# Reading the interface between a minibinder and SixA

The surface covered by this 71-residue minibinder combined a helix bearing charged side chains and an exposed leucine, a largely hydrophobic stretch near the C-terminus, and an N-terminal loop offering hydrogen bonds. It belonged to the phosphohistidine phosphatase SixA from a Gammaproteobacteria bacterium. All structures and binding effects described here were computed, and none has been checked by experiment.

Target sequence: MRHGDAINAAMDYERTLSRLGEEEVRRSALAIKAKDVVVDQILSSPLPRAMQTADIVSKVGYPEVDVEVCGDLAPGSQCDDIAQKLHLEQVSARLLVCHQPFAGRMVQYLTQEDIPMGTGMVACIKMNSINQYSGELEWVVPDLHVLYV

Starting binder sequence: SKKILEILEEILISLMEELEEMFFNGDNSEEFKLLIKIGILVRKIYNEVSEEEQEKEKSKGGKKKKKRKRQ

Co-folded model of the target and the binder:
């Protein structure tokens, strides 16, 4: 999941969600909940806009699932670093809240699909193991995601 | 400007609400298709204006990313 649209600010860490971003994320959270997927873990980049995004998804869809901060989802992260970290953990479904261009690179790393990731967009990838090219793109939300790019 | 962004934001929120309802109801009318095109264009303008404003904000914060240029 890419974080929602953020306000403009002089310092990057001051870029919190805009009103548009909050609405995008709320709509995506409802769309995930409407899928037949049980999210066991929510991981977020440490940046406030990603944490706000993850918190909305938790409150709307998965109130029993705590948001975990993951530094390997911060801007400038590498796909193999996060893949190796998650390879050691056993869960049925994870939500990763991160940034572009990393979100699109992660989808391409796992599936070879080139998906432009707009703000608040979620790509669901089915896999048996977290390895390069080992995943299949199952769906993308919101359904009208071309409006978010 | 900030005023333009606020106006575009309100338009985008209204379009998202309307278009998602129309999509959910299986609407495939010419009106629906036209509103999709309008939504794509408004989002593009919002993104362009927002990027320009972000560059201005970075300059005000005293930090400007240096770009490498060919000599």
């Amino acid at each position: 999941m890419r974080h929602g649209d953020a306000i403009n600010a002089a310092m990057d860490y001051e870029r919190t969600l805009s009103r548009l971003g909050e609405e995008e994320v709320r709509r995506s959270a409802l769309a995930i909940k409407a899928k037949d997927v049980v999210v066991d873990q929510i991981l977020s980049s440490p940046l406030p806009r990603a944490m706000q995004t993850a918190d909305i998804v938790s409150k709307v869809g998965y109130p029993e699932v705590d948001v975990e901060v993951c530094g390997d989802l911060a801007p400038g992260s590498q796909c193999d670093d996060i893949a190796q970290k998650l390879h050691l953990e056993q869960v049925s479904a994870r939500l990763l809240v991160c940034h572009q261009p990393f979100a699109g690179r992660m989808v391409q790393y796992l599936t070879q699909e080139d998906i432009p990731m707009g703000t608040g967009m979620v790509a669901c990838i089915k896999m048996n193991s977290i390895n390069q090219y080992s995943g299949e793109l199952e769906w993308v939300v919101p359904d009208l995601h071309v409006l978010y790019v | 400007s900030k005023k333009i962004l606020e106006i575009l934001e309100e338009i985008l929120i209204s379009l998202m609400e309307e278009l998602e309802e129309m999509f959910f109801n299986g609407d495939n009318s010419e009106e629906f298709k036209l509103l999709i095109k309008i939504g794509i264009l408004v989002r593009k303008i919002y993104n362009e204006v927002s990027e320009e404003e972000q560059e201005k904000e970075k300059s005000k914060g005293g930090k400007k990313k240096k770009k490498r240029k060919r000599q």

On the binder's first helix, E9, L12, I13 and M16 gathered around target L20, while E10 and E20 formed salt bridges with target R19 and R27, respectively. Binder F23, together with I36 and I40 of the second helix, covered the patch around target L144 and V146. Binder R43 paired with target E24, binder Y46 hydrogen-bonded to target D5, and binder S50, Q54 and E57 met the loop around target N8.

Each variant was compared with the parent sequence, meaning the best design at that point. Substitutions always refer to the binder.

## 1. E9Q, I13W and N47I

Predicted affinity fell sharply with E9Q, I13W and N47I. Binder E9 had hydrogen-bonded to the backbone of target R19 and L20, and binder I13 had rested against both. The variant adopted another pose, with Q9 against target Y148 and neither W13 nor I47 holding a lasting contact. Tryptophan may have been too bulky for position 13, although its effect was not isolated.

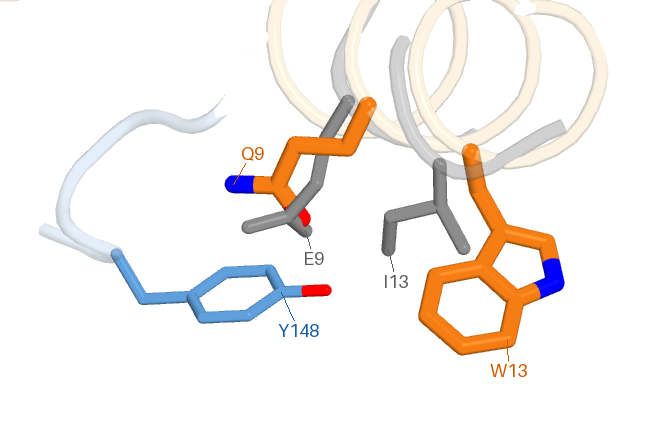
E9Q and I13W near target Y148, with the old binder overlaid on the new pose, old side chains in gray, new ones in orange and target residues in blue. The close-ups each come from a single predicted structure, whose polar contacts are dashed; the text counts only contacts that most of the models share.

## 2. E9D, E10W and E53M

E9D, E10W and E53M caused a large fall in predicted affinity. The binder again changed pose: D9 only grazed target L147, and W10 and M53 had no stable partners. Tryptophan could not reproduce the salt bridge from binder E10 to target R19, and the shorter aspartate may have missed the backbone that E9 had reached. The starting design remained the parent sequence.

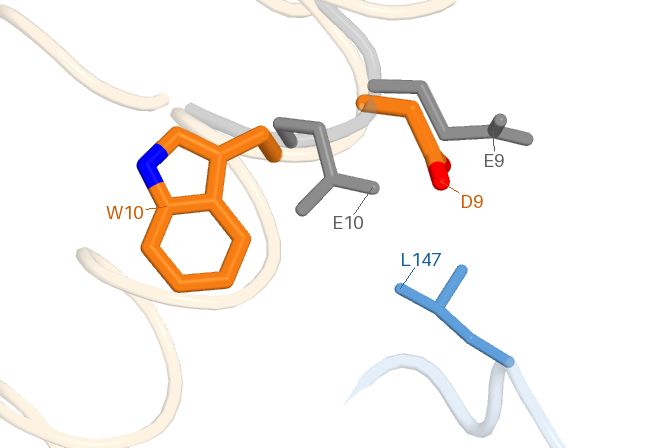
E9D and E10W with target L147, the old binder superimposed on the new pose.

## 3. E9G and S59K

With E9G and S59K, predicted affinity rose, and both were carried forward. Glycine gave up the hydrogen bonding of E9 and only brushed target L20, but it also removed a negative charge close to target D5. Binder E17 gained a salt bridge with target R27, while binder M16 lost contact with target L20 and E23.

Position 59 had no steady partner before or after, so relief of charge repulsion was a plausible explanation. E9Q had also removed that charge, but its companion substitutions may have masked any benefit.

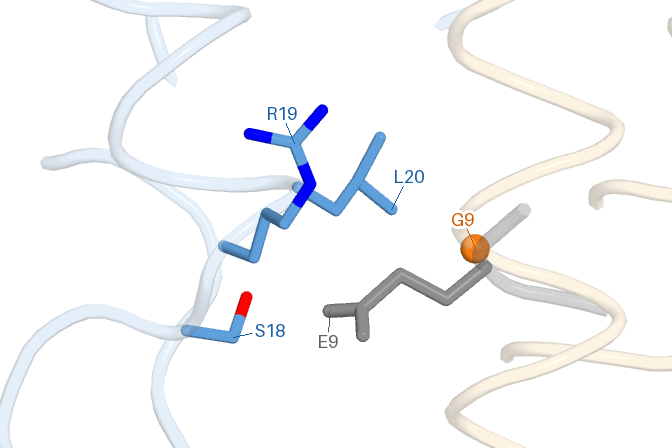
E9G beside target S18, R19 and L20.

## 4. E53D, Q54H and Q71N

E53D, Q54H and Q71N left predicted affinity about level and were not kept. Binder D53 and the backbone of S50 gained hydrogen bonds to target N8. Binder H54 still lay against that asparagine but lacked the bond from Q54 to the backbone of target A9, so gains and losses may have cancelled. Binder residue 71 had no lasting contact in either form.

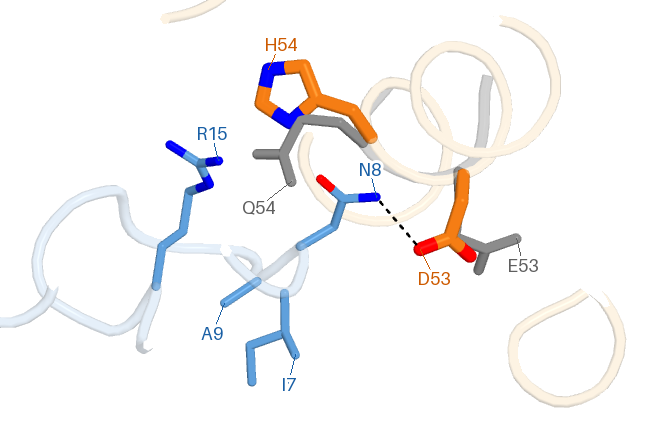
Q54H and E53D with target I7, N8, A9 and R15.

## 5. M16W, E17Q and F23H

Predicted affinity dropped steeply with M16W, E17Q and F23H. Binder M16 had touched target R27 and Y148, and tryptophan extended that reach to target L20, E23 and E24. However, neutral Q17 lost the salt bridge to target R27, and H23 lost the hold of F23 on target D143 and L144. Those losses may have outweighed the wider coverage, or the indole ring may itself have crowded the interface.

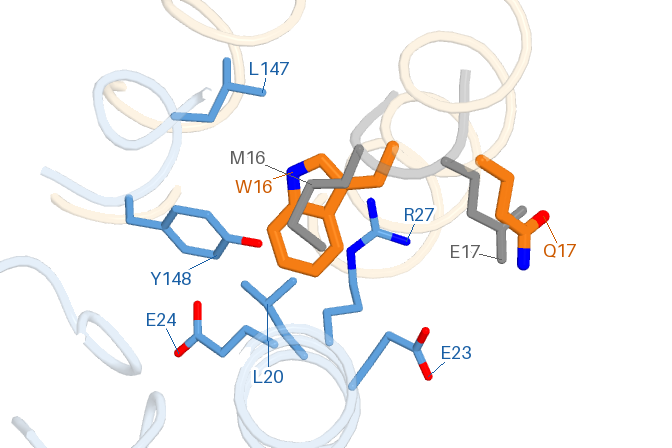
M16W and E17Q among target L20, E23, E24, R27, L147 and Y148.

## 6. E53D, K58L and R70N

The combination of E53D, K58L and R70N raised predicted affinity and became the parent sequence. Binder D53 and the S50 backbone again hydrogen-bonded to target N8, this time with binder Q54 retained. L58, like the lysine before it, only skimmed target A10, while N70 came into light contact with target R2 and R15.

In this design the binder's terminal Q71 also lay against target P101, its backbone bonding to target H3, R49 and H99. Either the loop bonds or the seated tail could have helped, and no single substitution could be credited.

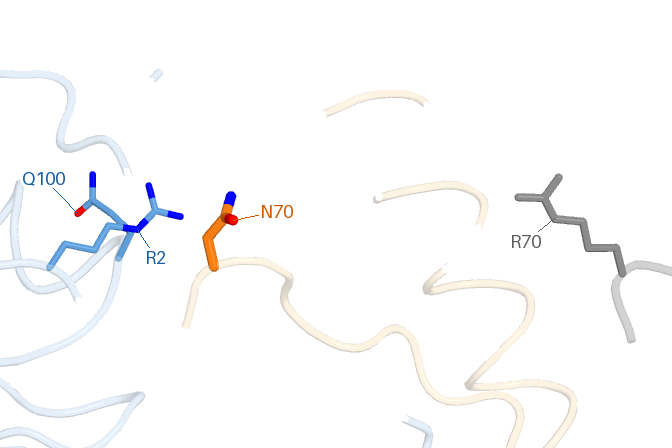
R70N with target R2 and Q100, the old binder laid over the new pose.

## 7. I36M and E57A

Predicted affinity fell with I36M and E57A. Methionine preserved the contact of I36 with target L144. Alanine only grazed target A9 and A10, whereas E57 had lain against target N8 and A9. Binder S50 and D53 also lost hydrogen bonds to target N8, although binder N47 gained one to the backbone of target V149. This suggested that the long glutamate helped position its neighbors along the loop.

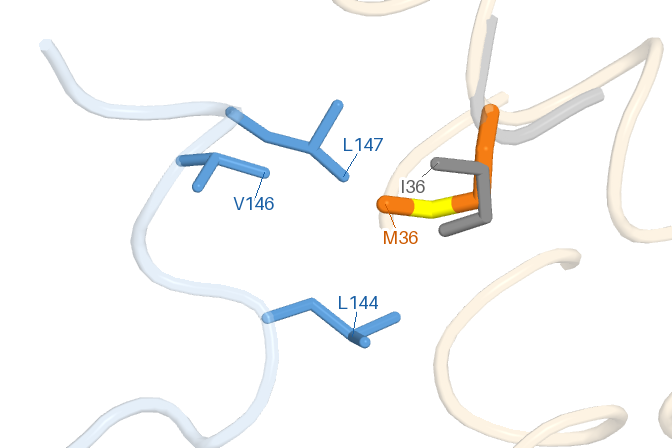
I36M beside target L144, V146 and L147.

## 8. E57V and K69P

E57V and K69P sent predicted affinity far below that of the parent sequence. The pose changed, and V57 lost the glutamate's contacts with target N8 and A9, while position 69 had no stable partner in either design. Valine is short, branched near the backbone and less favorable in helices, so it may have unsettled this end of the second helix.

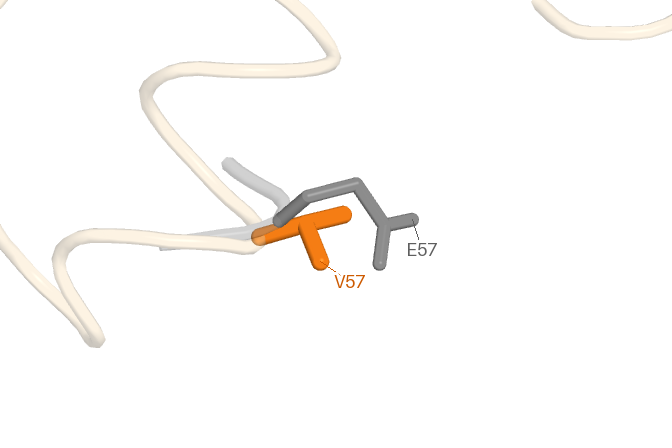
E57V with the old binder overlaid on the new pose and no target residue near enough to draw.

## 9. E17D, K67I and Q71N

Predicted affinity hardly moved with E17D, K67I and Q71N. In the current parent sequence, E17 simply rested against target R27, whereas D17 formed a salt bridge with it. The backbone of N71 bonded to target R2 and H3, giving up the links of Q71 to target R49, H99 and P101. Binder I67 found no partner. The exchange appeared even, and none of it was retained.

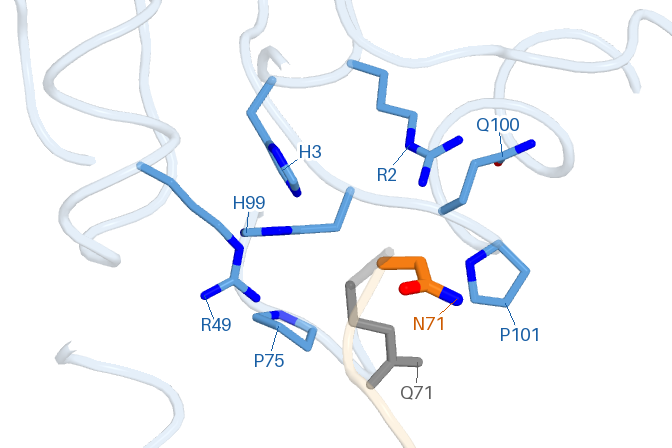
Q71N among target R2, H3, R49, H99 and P101.

## 10. E17D and Q71N

E17D and Q71N alone also left predicted affinity essentially unchanged. D17 again paired with target R27, and N71 engaged target R2, H3 and Q100, while binder E20 lost its hydrogen bond to target Y148. Comparison with variant 9 suggested that K67I had mattered little.

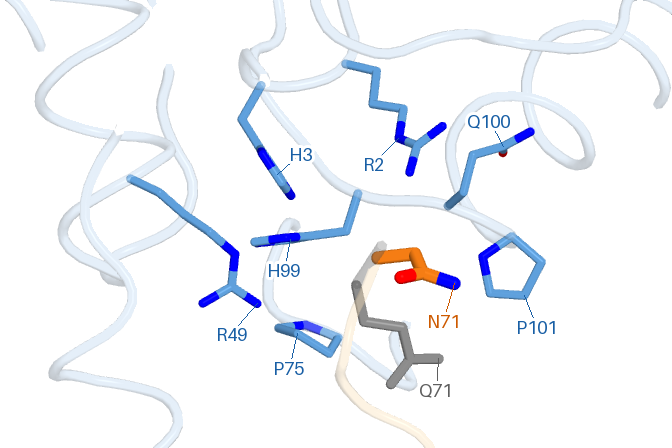
Q71N with nearby target residues, including R2, H3 and Q100.

## 11. K69P and Q71N

With K69P and Q71N, predicted affinity held about steady. P69 lightly touched target R15, Q100 and P101, and N71 hydrogen-bonded to target H3, R15 and Q100. The tail thus accommodated proline, which pointed to E57V as the likelier cause of the fall in variant 8.

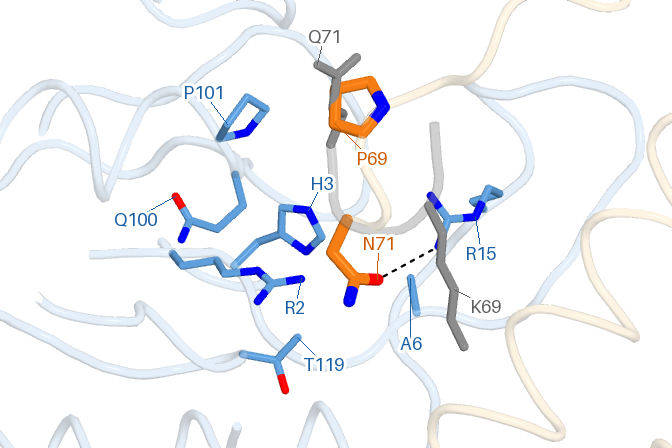
Q71N and K69P near target H3, R15, Q100 and P101.

## 12. F23K and Q71N

F23K and Q71N made little difference to predicted affinity. Lysine lay against target D143 and L144 as phenylalanine had. Its long hydrocarbon stem could plausibly cover the leucine while its charge suited the aspartate, a combination that histidine in variant 5 lacked. Binder N70 gained hydrogen bonds to target D12 and R15, but binder L19 left target L147 and binder E20 lost its bond to target Y148. The parent sequence stayed as it was.

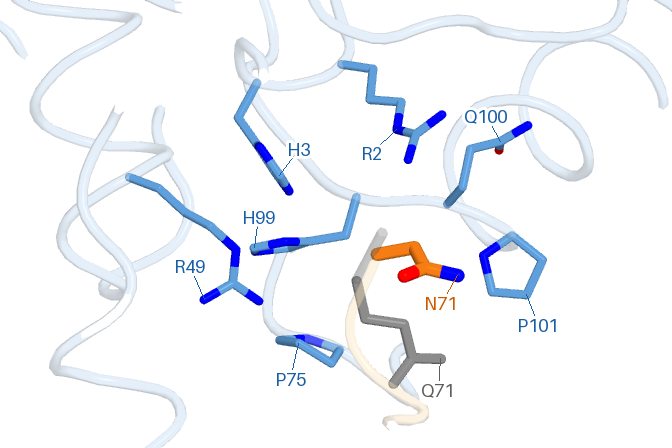
Q71N in the region of target R2, H3, H99 and Q100.

## 13. E57V, K69P and Q71N

A large fall in predicted affinity followed E57V, K69P and Q71N. The binder shifted pose and V57 lost the loop at target N8 and A9, even though P69 touched target R15 and N71 bonded to target H3. This sequence differed from variant 11 only by E57V, which isolated that substitution as the damaging one in this background.

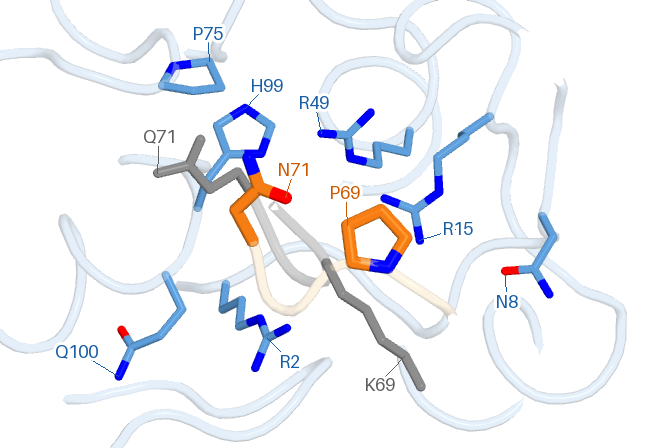
Q71N and K69P with target R2, N8, R15, R49 and Q100.

## 14. E17D and E57V

Predicted affinity fell heavily with E17D and E57V. In the altered pose, D17 no longer met target R27, and V57 had no hold on target N8 or A9. Because E17D had been tolerated in variants 9 and 10, its lost contact was probably a consequence of valine disturbing the whole binding arrangement.

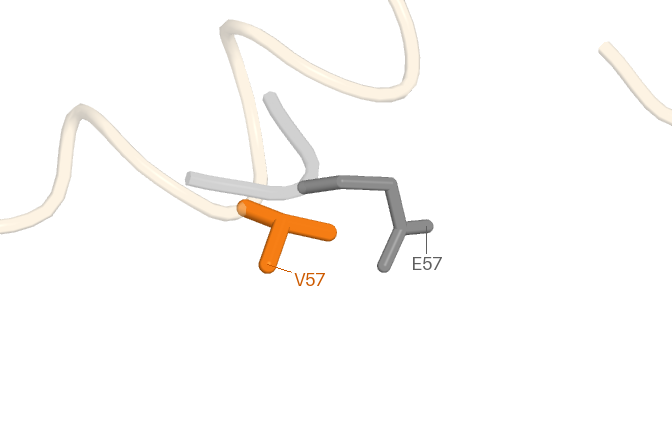
E57V with the old binder superimposed on the new pose and no target residue within drawing distance.

## 15. F23K, K65P and Q71N

F23K, K65P and Q71N gave roughly the same predicted affinity as the parent sequence and were not adopted. K23 again preserved the contacts with target D143 and L144, P65 stayed unengaged, and N71 bonded to target R2, H3 and Q100. Much of the bonding at position 71 used the backbone, which may explain why either amide side chain served.

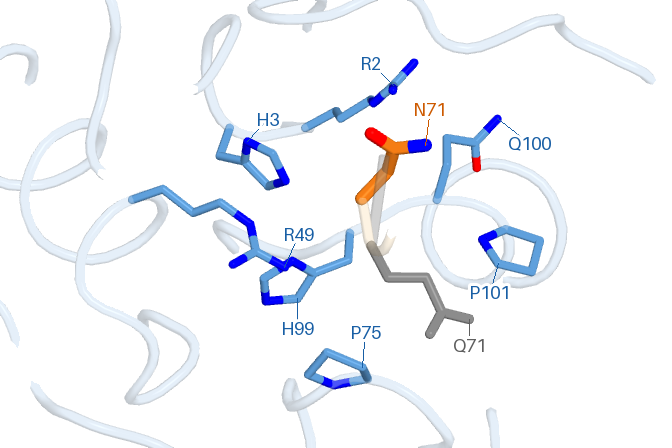
Q71N alongside target R2, H3, Q100 and P101.

## 16. F23E, R43Q and E57R

With F23E, R43Q and E57R, predicted affinity fell sharply. The binder could not be placed reliably, so only the old contacts offered clues. Binder R43 had formed a salt bridge with target E24, hydrogen-bonded to target T119 and leaned on target L147 and Y148, a set of roles that shorter, neutral glutamine was unlikely to fill. F23E could also have brought like charges together at target D143, and E57R altered an already sensitive position.

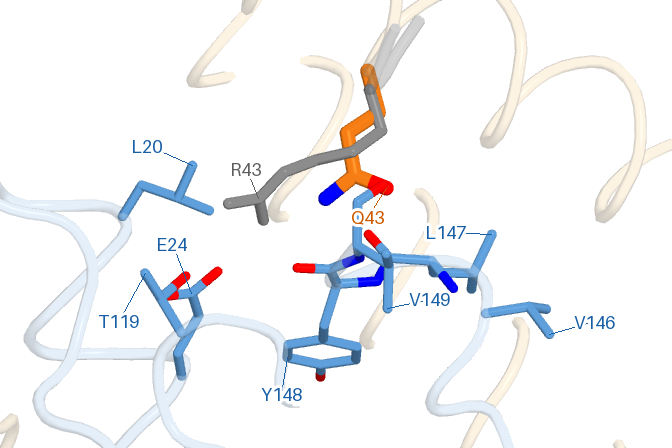
R43Q laid onto the earlier design's pose, with target E24, T119, L147 and Y148.

## 17. M16L and R43L

M16L and R43L lowered predicted affinity greatly, and the pose was again too uncertain to interpret. Binder M16 and R43 had both touched target Y148. Leucine at position 43 could supply neither the charge for target E24 nor the hydrogen bond to target T119. Both variants lacking R43 fared badly, which suggested an anchoring role, although neither changed it alone.

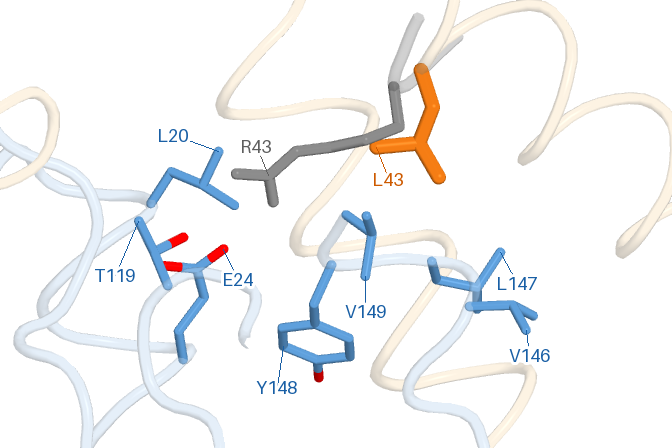
R43L placed on the earlier design's pose, near target L20, E24, T119 and Y148.

## The resulting design and what SixA asks of a binder

Variant 6 had the best predicted affinity, carrying E9G, E53D, K58L, S59K and R70N relative to the start. Its interface was modelled with confidence.

Final binder sequence: SKKILEILGEILISLMEELEEMFFNGDNSEEFKLLIKIGILVRKIYNEVSEEDQEKELKKGGKKKKKRKNQ

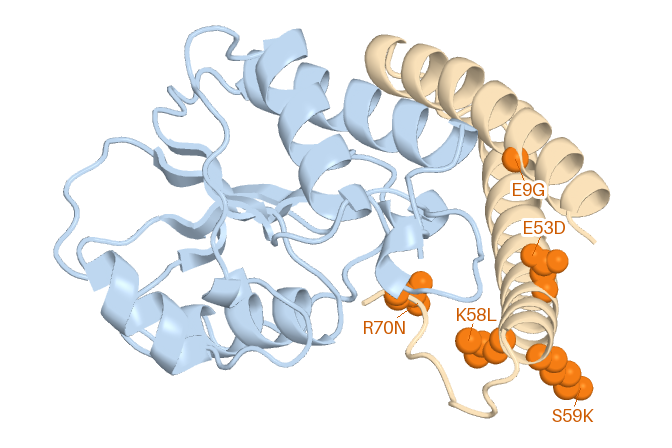
The whole final complex, with the target in pale blue, the binder in pale orange and side chains that differ from the start as orange spheres.

The predictions favored a hydrophobic binder face: L12 and I13 over target L20, and M16, L19, I36 and I40 along the stretch from target L144 to Y148. Complementary charges surrounded it, with binder E10, E20 and R43 meeting target R19, R27 and E24, respectively. Several of these positions were never varied, so their support came from modelled contacts alone. Binder position 17 accepted either acidic residue, and position 23 accepted phenylalanine or lysine, both able to reach target L144.

Along the target's N-terminal loop, the predictions favored the hydrogen-bonding binder residues Y46, S50, D53 and Q54, with the long glutamate kept at position 57. They also favored a design with glycine at binder position 9, in place of an acid near target D5, and they tolerated several changes in the tail. The clearest thing to avoid was valine at position 57. Replacing R43, shortening E57 to alanine, or putting tryptophan at binder positions 10, 13 or 16 also accompanied falls in predicted affinity, though always alongside other substitutions.